# Reshaping a minibinder for a DUF3060 protein

The starting design is a 77-residue minibinder with four helices. It sits against both a helix and a patch of strands and loops on its target, a DUF3060 domain-containing protein from Pseudoleptotrichia goodfellowii. All structures and binding effects here are computed, not measured, and may be mistaken.

Target sequence: MFPTVISILMHKIRKQKTAVKKAKSTKGKKIVINGASITKTVTLNGESLEITGASNHITVKGNVSSLTVNGADNTVTLDSVSSINVYGTSNKIYYKTAPSKSGKPSISVTGADSTVSKR

Starting binder: DLFSELLEVLKEAGGDGFNFFFIMNVLSMLYDIVKESPGGSKKILSRIKNLQKYVAKNRDSITMEEVVEKIKDIFQN

The predicted pose of the binder on its target:
Amino acid sequence: MFPTVISILMHKIRKQKTAVKKAKSTKGKKIVINGASITKTVTLNGESLEITGASNHITVKGNVSSLTVNGADNTVTLDSVSSINVYGTSNKIYYKTAPSKSGKPSISVTGADSTVSKR
Amino acid sequence: DLFSELLEVLKEAGGDGFNFFFIMNVLSMLYDIVKESPGGSKKILSRIKNLQKYVAKNRDSITMEEVVEKIKDIFQN
Repeated sequence: MFPTVISILMHKIRKQKTAVKKAKSTKGKKIVINGASITKTVTLNGESLEITGASNHITVKGNVSSLTVNGADNTVTLDSVSSINVYGTSNKIYYKTAPSKSGKPSISVTGADSTVSKR
Repeated sequence: DLFSELLEVLKEAGGDGFNFFFIMNVLSMLYDIVKESPGGSKKILSRIKNLQKYVAKNRDSITMEEVVEKIKDIFQN
């Protein structure tokens, strides 16, 4: 069982590296919040946001192109967001709306106990 | 062995030093693989989650080698 799991993991790591889509990363400015126990309010106008670390509480006003959260026990509250990607454990993400017709962002949650909720 | 190969794959993809973002992504992928596997257990899933919290708490001191050893321990105990 676990030899297969580790082999699948290595394959996914290799596949992710070779399938990088560079055109998406060149469109906008990226803001990075990297730390622990940061409480902060930021205002974005179309930028991408990356939050990396533990126990951060971030409130984001305005329009976010892409949110990436990677870590443990982070809480992020957003207004408008097009894409949400969550890695790690026990992260909680809240959003109000998205620019799409459905009003839902593209959502990808990987790992344990993380949630993305519309408020 | 398989875990030595894993370490080499991690170094190739994420570099020789410790990268918190990369390792948390890797552990999240591992969690999902185990969750979807036949024979995946709550015990193993809980251990992966605990390793993610451990890495987050110890991000300034932990090495990639230690992460691989702890992954090995998850499956061998």

The binder's first helix lies along the target helix, with Leu2, Phe3, Leu6 and Val9 covering target Ile6, Met10 and Ile13. Binder Val26, Leu30 and Ile33 in the second helix, and Phe75 in the fourth, extend this hydrophobic seam.

The second helix also crosses the target's strands and loops, from binder Phe20 to Asp32. Nearby, binder Lys49 forms a salt bridge with target Asp113, and binder Arg59 hydrogen-bonds to target Asn34.

Each step is compared with the current lead, initially this design.

## Step 1: L2V

Is L2V expected to strengthen, weaken or preserve binding?

Prediction: It preserves binding, by this estimate.

Leu2, in the binder's first helix, touches target Pro3 and Ile6. The shorter valine reaches only Ile6, which suggests that the proline contact contributes little. The starting design remains the current lead.

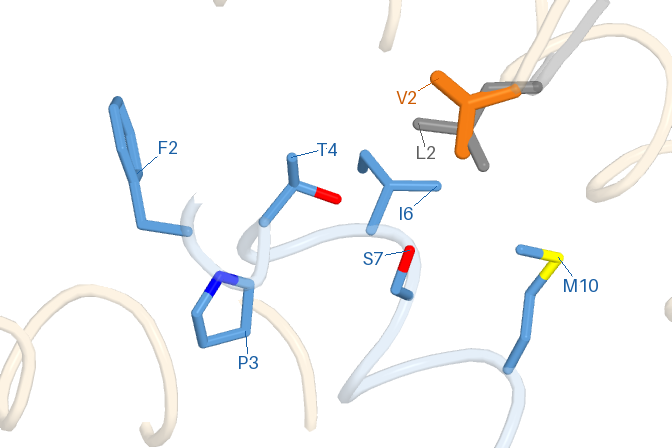
L2V near target Pro3 and Ile6, with the old side chain in gray, the new one in orange and target residues in blue. Only one of the repeated predictions is pictured each time, with dashes for its possible hydrogen bonds; the text goes by what most predictions agree on, which may be fewer bonds.

## Step 2: L2F+A56F+F75W

Does the modelled binder bind better with L2F+A56F+F75W?

Prediction: No, far worse.

Originally, binder Leu2 and Phe75 rest against the target's N-terminal segment, while Ala56 in the third helix grazes target Ala54 and Ala72. With all three enlarged, the binder cannot be placed reliably. Crowding is plausible, but no single replacement can be blamed, and the set is dropped.

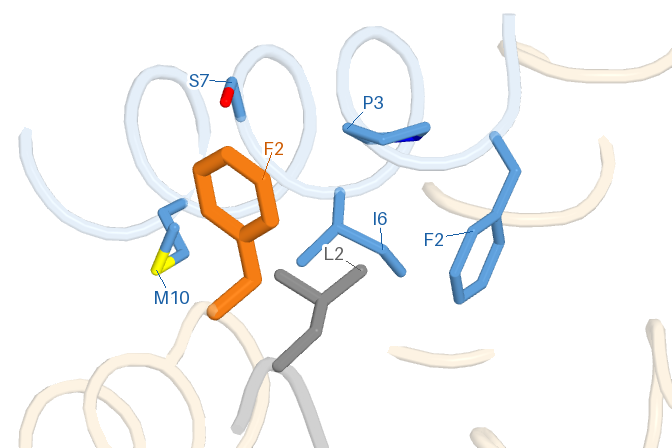
L2F with target Phe2, Pro3 and Ile6.

## Step 3: N25R

Suppose N25R is introduced. What happens to binding?

Prediction: It likely improves.

Binder position 25, in the second helix, lies against target Tyr87 before and after, while binder Phe20 loses touch with target Thr52. Arginine's long chain and flat, charged tip may suit the aromatic ring better than a short amide does, though the contacts alone do not establish this. N25R joins the current lead.

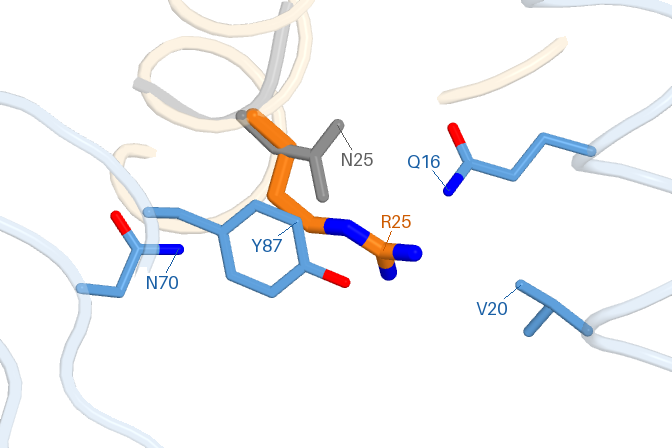
N25R with target Asn70 and Tyr87.

## Step 4: L10M

Is the L10M variant predicted to bind more strongly?

Prediction: No, it appears comparable.

Either side chain at this first-helix position only brushes target Ile13. Other contacts shuffle, with binder Met29 trading target Leu9 for Gln16, but exchanging similar hydrophobic residues at the margin seems to matter little. Leu10 stays.

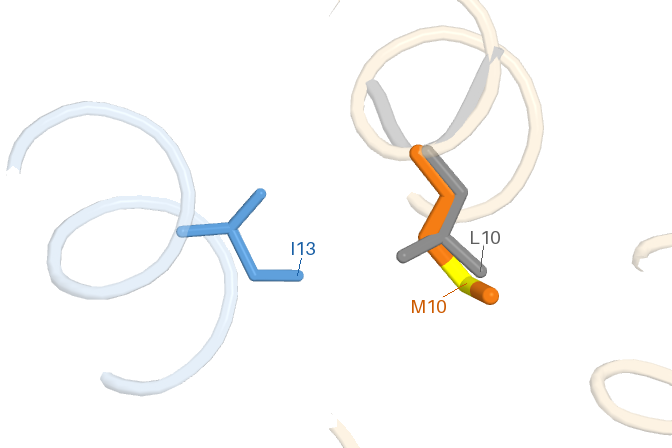
L10M beside target Ile13.

## Step 5: F21G

What is the best estimate for F21G: stronger, weaker or unchanged binding?

Prediction: Stronger, by this estimate.

In the second helix, binder Phe21 contacts target Glu50, Thr68 and Asn70, with a backbone hydrogen bond to the last. Glycine merely skims target Thr52 and Asn70, but binder Phe20 regains Thr52. A bulky nonpolar ring may be a poor match for these polar strands, and removing it may let its neighbor settle. F21G is carried forward with N25R.

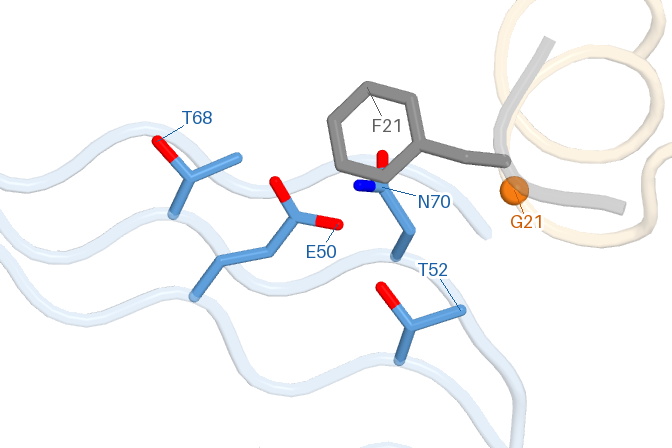
F21G with target Glu50, Thr52, Thr68 and Asn70.

## Step 6: F75L

Does F75L give better computed binding?

Prediction: No, about the same.

Phe75, in the binder's fourth helix, meets target Phe2, Val5 and Ile6. Leucine gives up Val5 but holds the others, so a smaller hydrophobic side chain appears adequate. The current lead keeps phenylalanine.

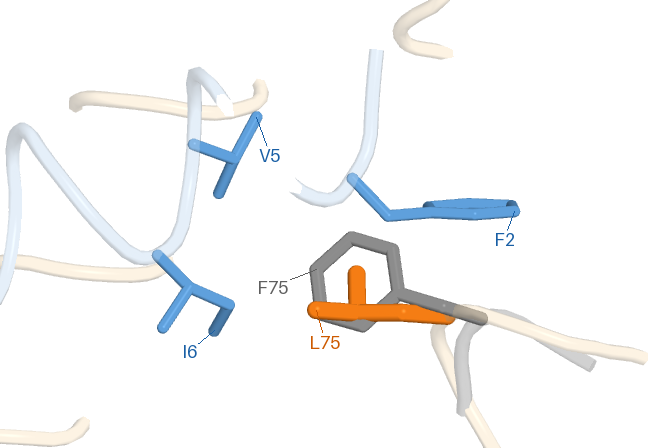
F75L with target Phe2, Val5 and Ile6.

## Step 7: D16E

If the binder takes on D16E, how should its binding respond?

Prediction: Probably with little change at all.

Binder position 16 is in a loop, where neither acidic side chain makes lasting contact with the target. The salt bridge from binder Glu5 to target Arg14 disappears at no evident cost. D16E is set aside.

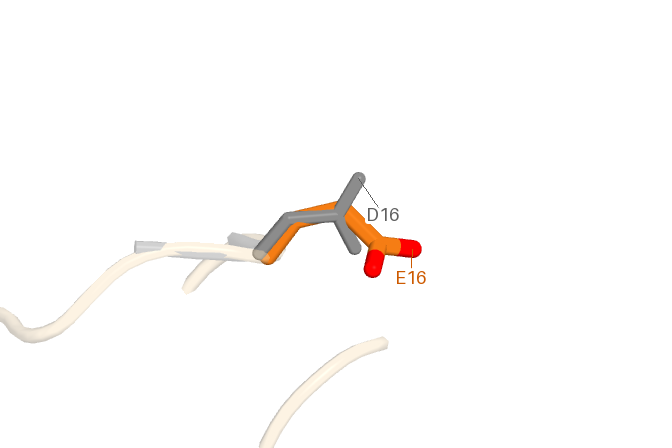
D16E, with no target residue near enough to show.

## Step 8: L2V

With N25R and F21G in place, is the L2V variant predicted to bind more strongly?

Prediction: No, it looks comparable.

Valine again keeps target Ile6 and lets go of Pro3, while binder Leu6 picks up target Leu9. Leucine's extra reach seems dispensable in this background too. The current lead is unchanged.

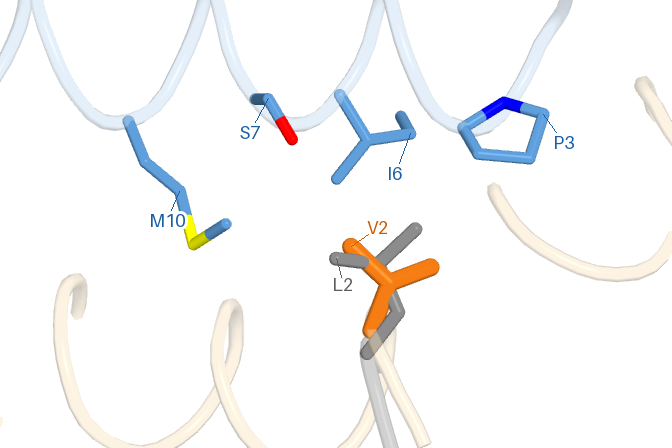
L2V with target Pro3, Ile6, Ser7 and Met10.

## Step 9: F20W+M24I+Y31N

Is F20W+M24I+Y31N expected to strengthen, weaken or preserve binding?

Prediction: It weakens binding greatly, by this estimate.

All three positions lie along the binder's second helix. Trp20 keeps target Thr52 and Gly53 but loses Gly71. Ile24 also leaves Gly71, meeting target Asn70 and Tyr87 instead. Asn31 hydrogen-bonds to the backbone of target Gly111 but lacks tyrosine's contact with Ala112. Binder Lys53 also loses its hydrogen bond to target Ser90.

Glycines leave the target's backbone exposed, and the original side chains may cover it more snugly. Their separate contributions are unknown, and all three stay.

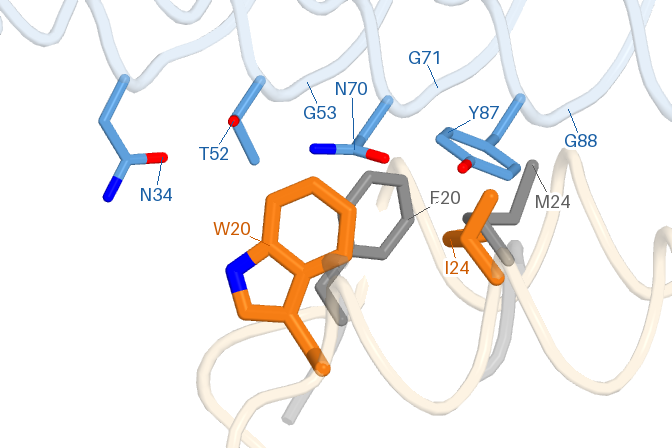
F20W and M24I with target Thr52, Gly53, Asn70, Gly71 and Tyr87.

## Step 10: V55A

Does the modelled binder hold its target better with V55A?

Prediction: No, about the same.

Neither valine nor alanine at this third-helix position engages the target consistently. Binder Arg59 gains a hydrogen bond to the backbone of target Gly35, without apparent benefit. Val55 is retained.

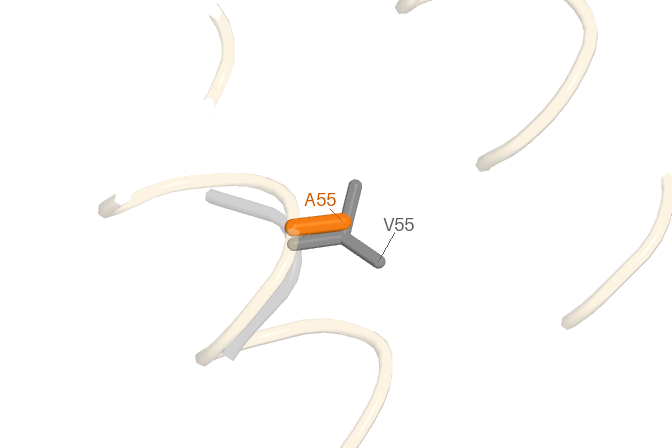
V55A, with no target residue close enough to draw.

## Step 11: G21V

Suppose G21V goes into the binder. What becomes of its binding?

Prediction: It probably changes very little.

Valine makes fuller contact with target Thr52 and Asn70, which glycine hardly reaches. Binder position 21 therefore seems not to require glycine, and the earlier gain more likely reflects removal of the large ring. Gly21 stays.

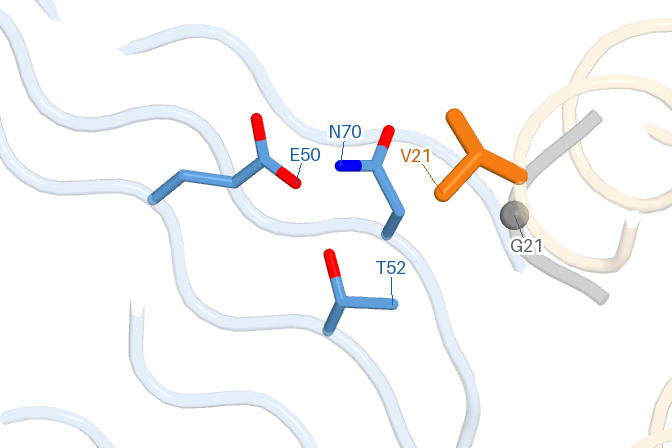
G21V with target Glu50, Thr52 and Asn70.

## Step 12: L2Q+R25K+I33T

Is the L2Q+R25K+I33T variant predicted to bind more strongly?

Prediction: No, it appears comparable.

Binder Gln2 keeps leucine's contacts and adds hydrogen bonds to target Ser7 and the Pro3 backbone. Lys25 stays against target Tyr87 and also reaches Asn70. In the second helix, Ile33 touches target Val5, Ile8, Leu9 and Lys12, whereas threonine loses Leu9 and hydrogen-bonds to Lys12.

The new polar bonds may offset lost hydrophobic contact, or each replacement may be nearly neutral. None is adopted here.

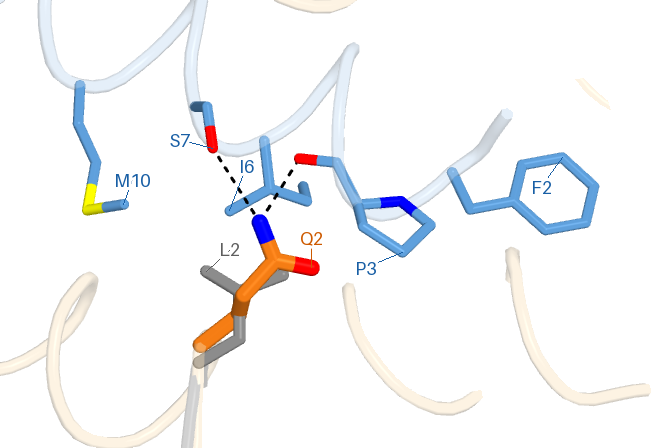
L2Q with target Pro3, Ile6 and Ser7.

## Step 13: G21V+I33T+R59M

What is the best estimate for G21V+I33T+R59M: stronger, weaker or unchanged binding?

Prediction: Weaker, by this estimate.

Binder Val21 meets target Asn70, and Thr33 again trades target Leu9 for a hydrogen bond to Lys12. At loop position 59, methionine cannot reproduce arginine's hydrogen bond to target Asn34. Binder Lys53 and Phe75 also lose target Ser90 and Val5, respectively.

R59M is a reasonable suspect, since the other replacements appear in neutral steps, but it is not tested alone. The set is discarded.

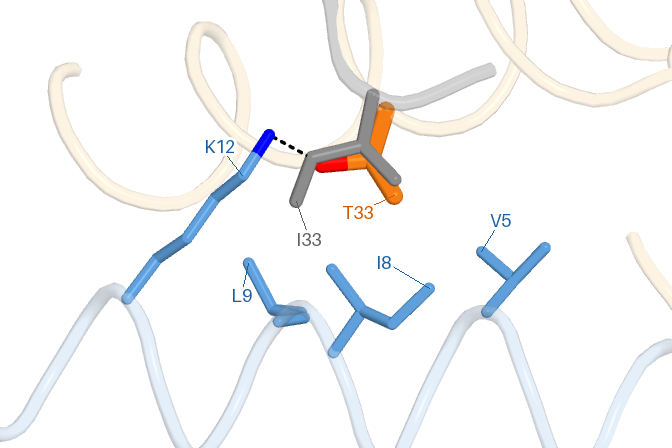
I33T with target Val5, Ile8, Leu9 and Lys12.

## Step 14: I33W

Is computed binding better with I33W?

Prediction: No, worse.

Tryptophan retains target Ile8 and Lys12 but loses Val5 and Leu9, and binder Phe75 also parts from Val5. The broad, rigid ring probably cannot nestle between the target helix's side chains as a compact, branched residue can. Ile33 stays.

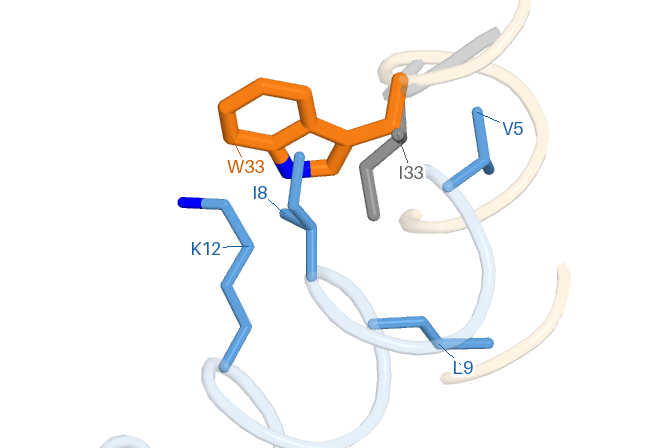
I33W beside target Val5, Ile8, Leu9 and Lys12.

## Step 15: R59K

If R59K is introduced, what happens to binding?

Prediction: It probably weakens a great deal.

Lysine preserves the positive charge and a hydrogen bond to target Asn34, and even adds contact with Gly35, so the contacts do not explain the drop. Arginine's flat guanidinium group may offer a bonding geometry that neither lysine nor methionine can match. The current lead keeps Arg59.

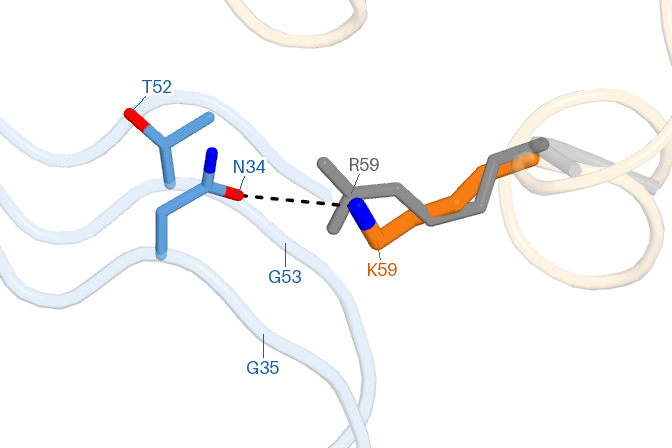
R59K with target Asn34 and Gly35.

## Step 16: L2Q+G17I+Q52L

Is the L2Q+G17I+Q52L variant predicted to bind more strongly?

Prediction: Yes, it appears to bind more strongly.

Binder Gln2 keeps target Ile6 but loses Pro3, and loop position 17 has no regular target partner before or after. In the third helix, Leu52 takes over glutamine's contacts with target Gly88 and Thr89. Elsewhere, binder Leu6 and Val34 gain target Leu9 and Val5, respectively. Binder Lys49 shifts its packing from target Thr89 to Asp113, and Phe75 loses target Phe2.

Leucine may be easier to bury against the loop than a polar amide, and isoleucine may stiffen the binder's own loop. Neither effect is isolated, and all three replacements enter the current lead.

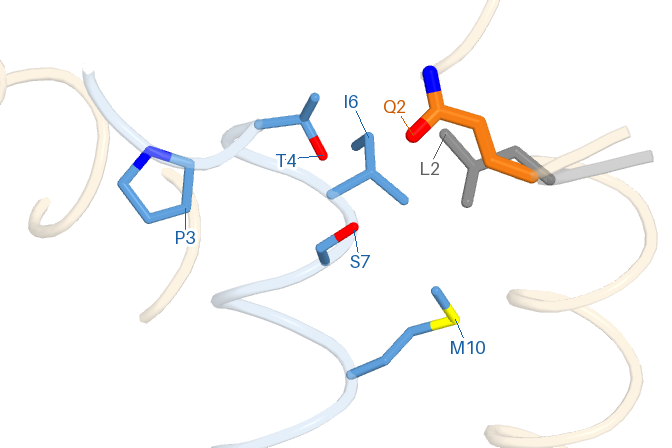
L2Q near target Pro3, Ile6 and Met10.

## Step 17: D16E

With Ile17 next door, is D16E expected to strengthen, weaken or preserve binding?

Prediction: It preserves binding, by this estimate.

Aspartate and glutamate again find no stable partner on the target. Lengthening this loop side chain while keeping its charge seems immaterial, and Asp16 remains.

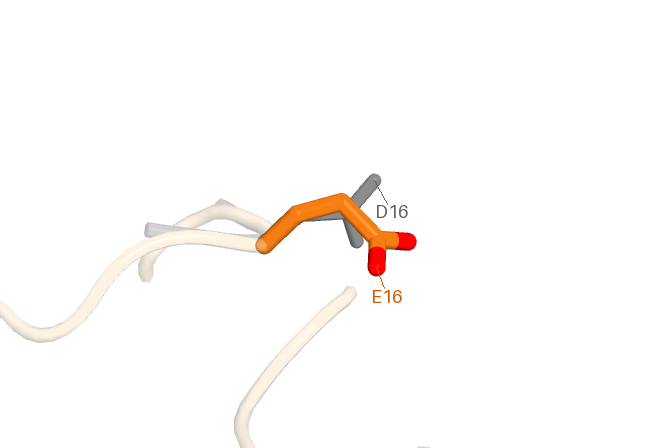
D16E, with no target residue within drawing range.

## Step 18: K42E

Does the modelled binder bind better with K42E?

Prediction: No, about the same.

This reverses a charge in the third helix, where neither residue has a persistent target contact. Binder Gln2 and Phe75 recover target Pro3 and Phe2, respectively, while Val34 loses target Val5. The charge is probably too peripheral to matter, and Lys42 stays.

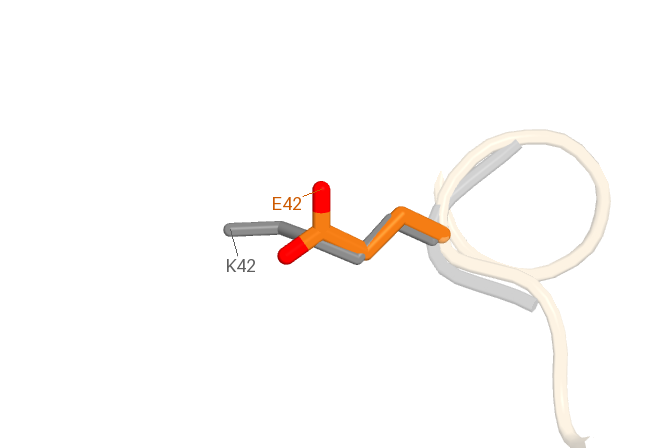
K42E, with no target residue close enough to appear.

## Step 19: A56I

Suppose the binder receives A56I. What happens to its binding?

Prediction: It probably weakens sharply.

Ala56 only grazes target Ala54 and Ala72, whereas isoleucine presses against Gly71 and Ala72. Among other shifts, binder Phe20 loses target Gly71, and Lys49 sits less closely against target Asp113. Extra bulk may wedge the surfaces apart, which would also fit the earlier set containing A56F. Alanine is kept.

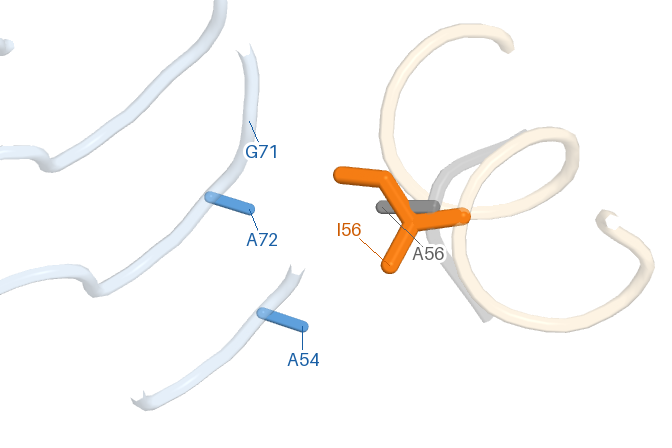
A56I with target Ala54, Gly71 and Ala72.

## The final design: L2Q+G17I+F21G+N25R+Q52L

The best design overall comes from step 16 and is predicted to bind far better than the start, with a confidently modelled interface.

Final binder: DQFSELLEVLKEAGGDIFNFGFIMRVLSMLYDIVKESPGGSKKILSRIKNLLKYVAKNRDSITMEEVVEKIKDIFQN

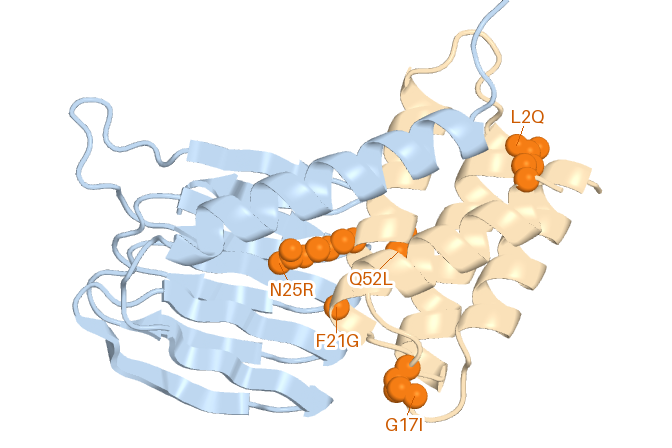
The final complex, with the target in pale blue, the binder in pale orange and side chains that differ from the start as orange spheres.

## What this target wants from a binder

Along the target helix, the predictions favor hydrophobic cover for Val5, Ile6, Leu9, Met10 and Ile13. Binder Phe3, Leu6, Val9, Val26, Leu30, Ile33 and Phe75 supply most of it. Position 33 suits a compact, branched side chain, position 75 also accepts leucine, and position 2 tolerates valine or, in combination, glutamine.

Across the strands and loops, they favor keeping binder Phe20, Met24 and Tyr31, tested only as a group, over the target's glycines. They prefer a small residue at binder position 21, arginine at 25 against target Tyr87, alanine at 56, and arginine at 59 beside target Asn34. Leu52 is favored as part of a set with Gln2 and Ile17. Binder Ser28 and Asp32 hydrogen-bond to the target backbone, and Lys49 and Lys53 pair with target Asp113 and Asp73, though no step tests these residues.

The predictions argue against large rings at binder positions 21 and 33, added bulk at 56, and even a conservative lysine at 59. On this target, they favor side chains that fit the available space over those that simply touch more of it.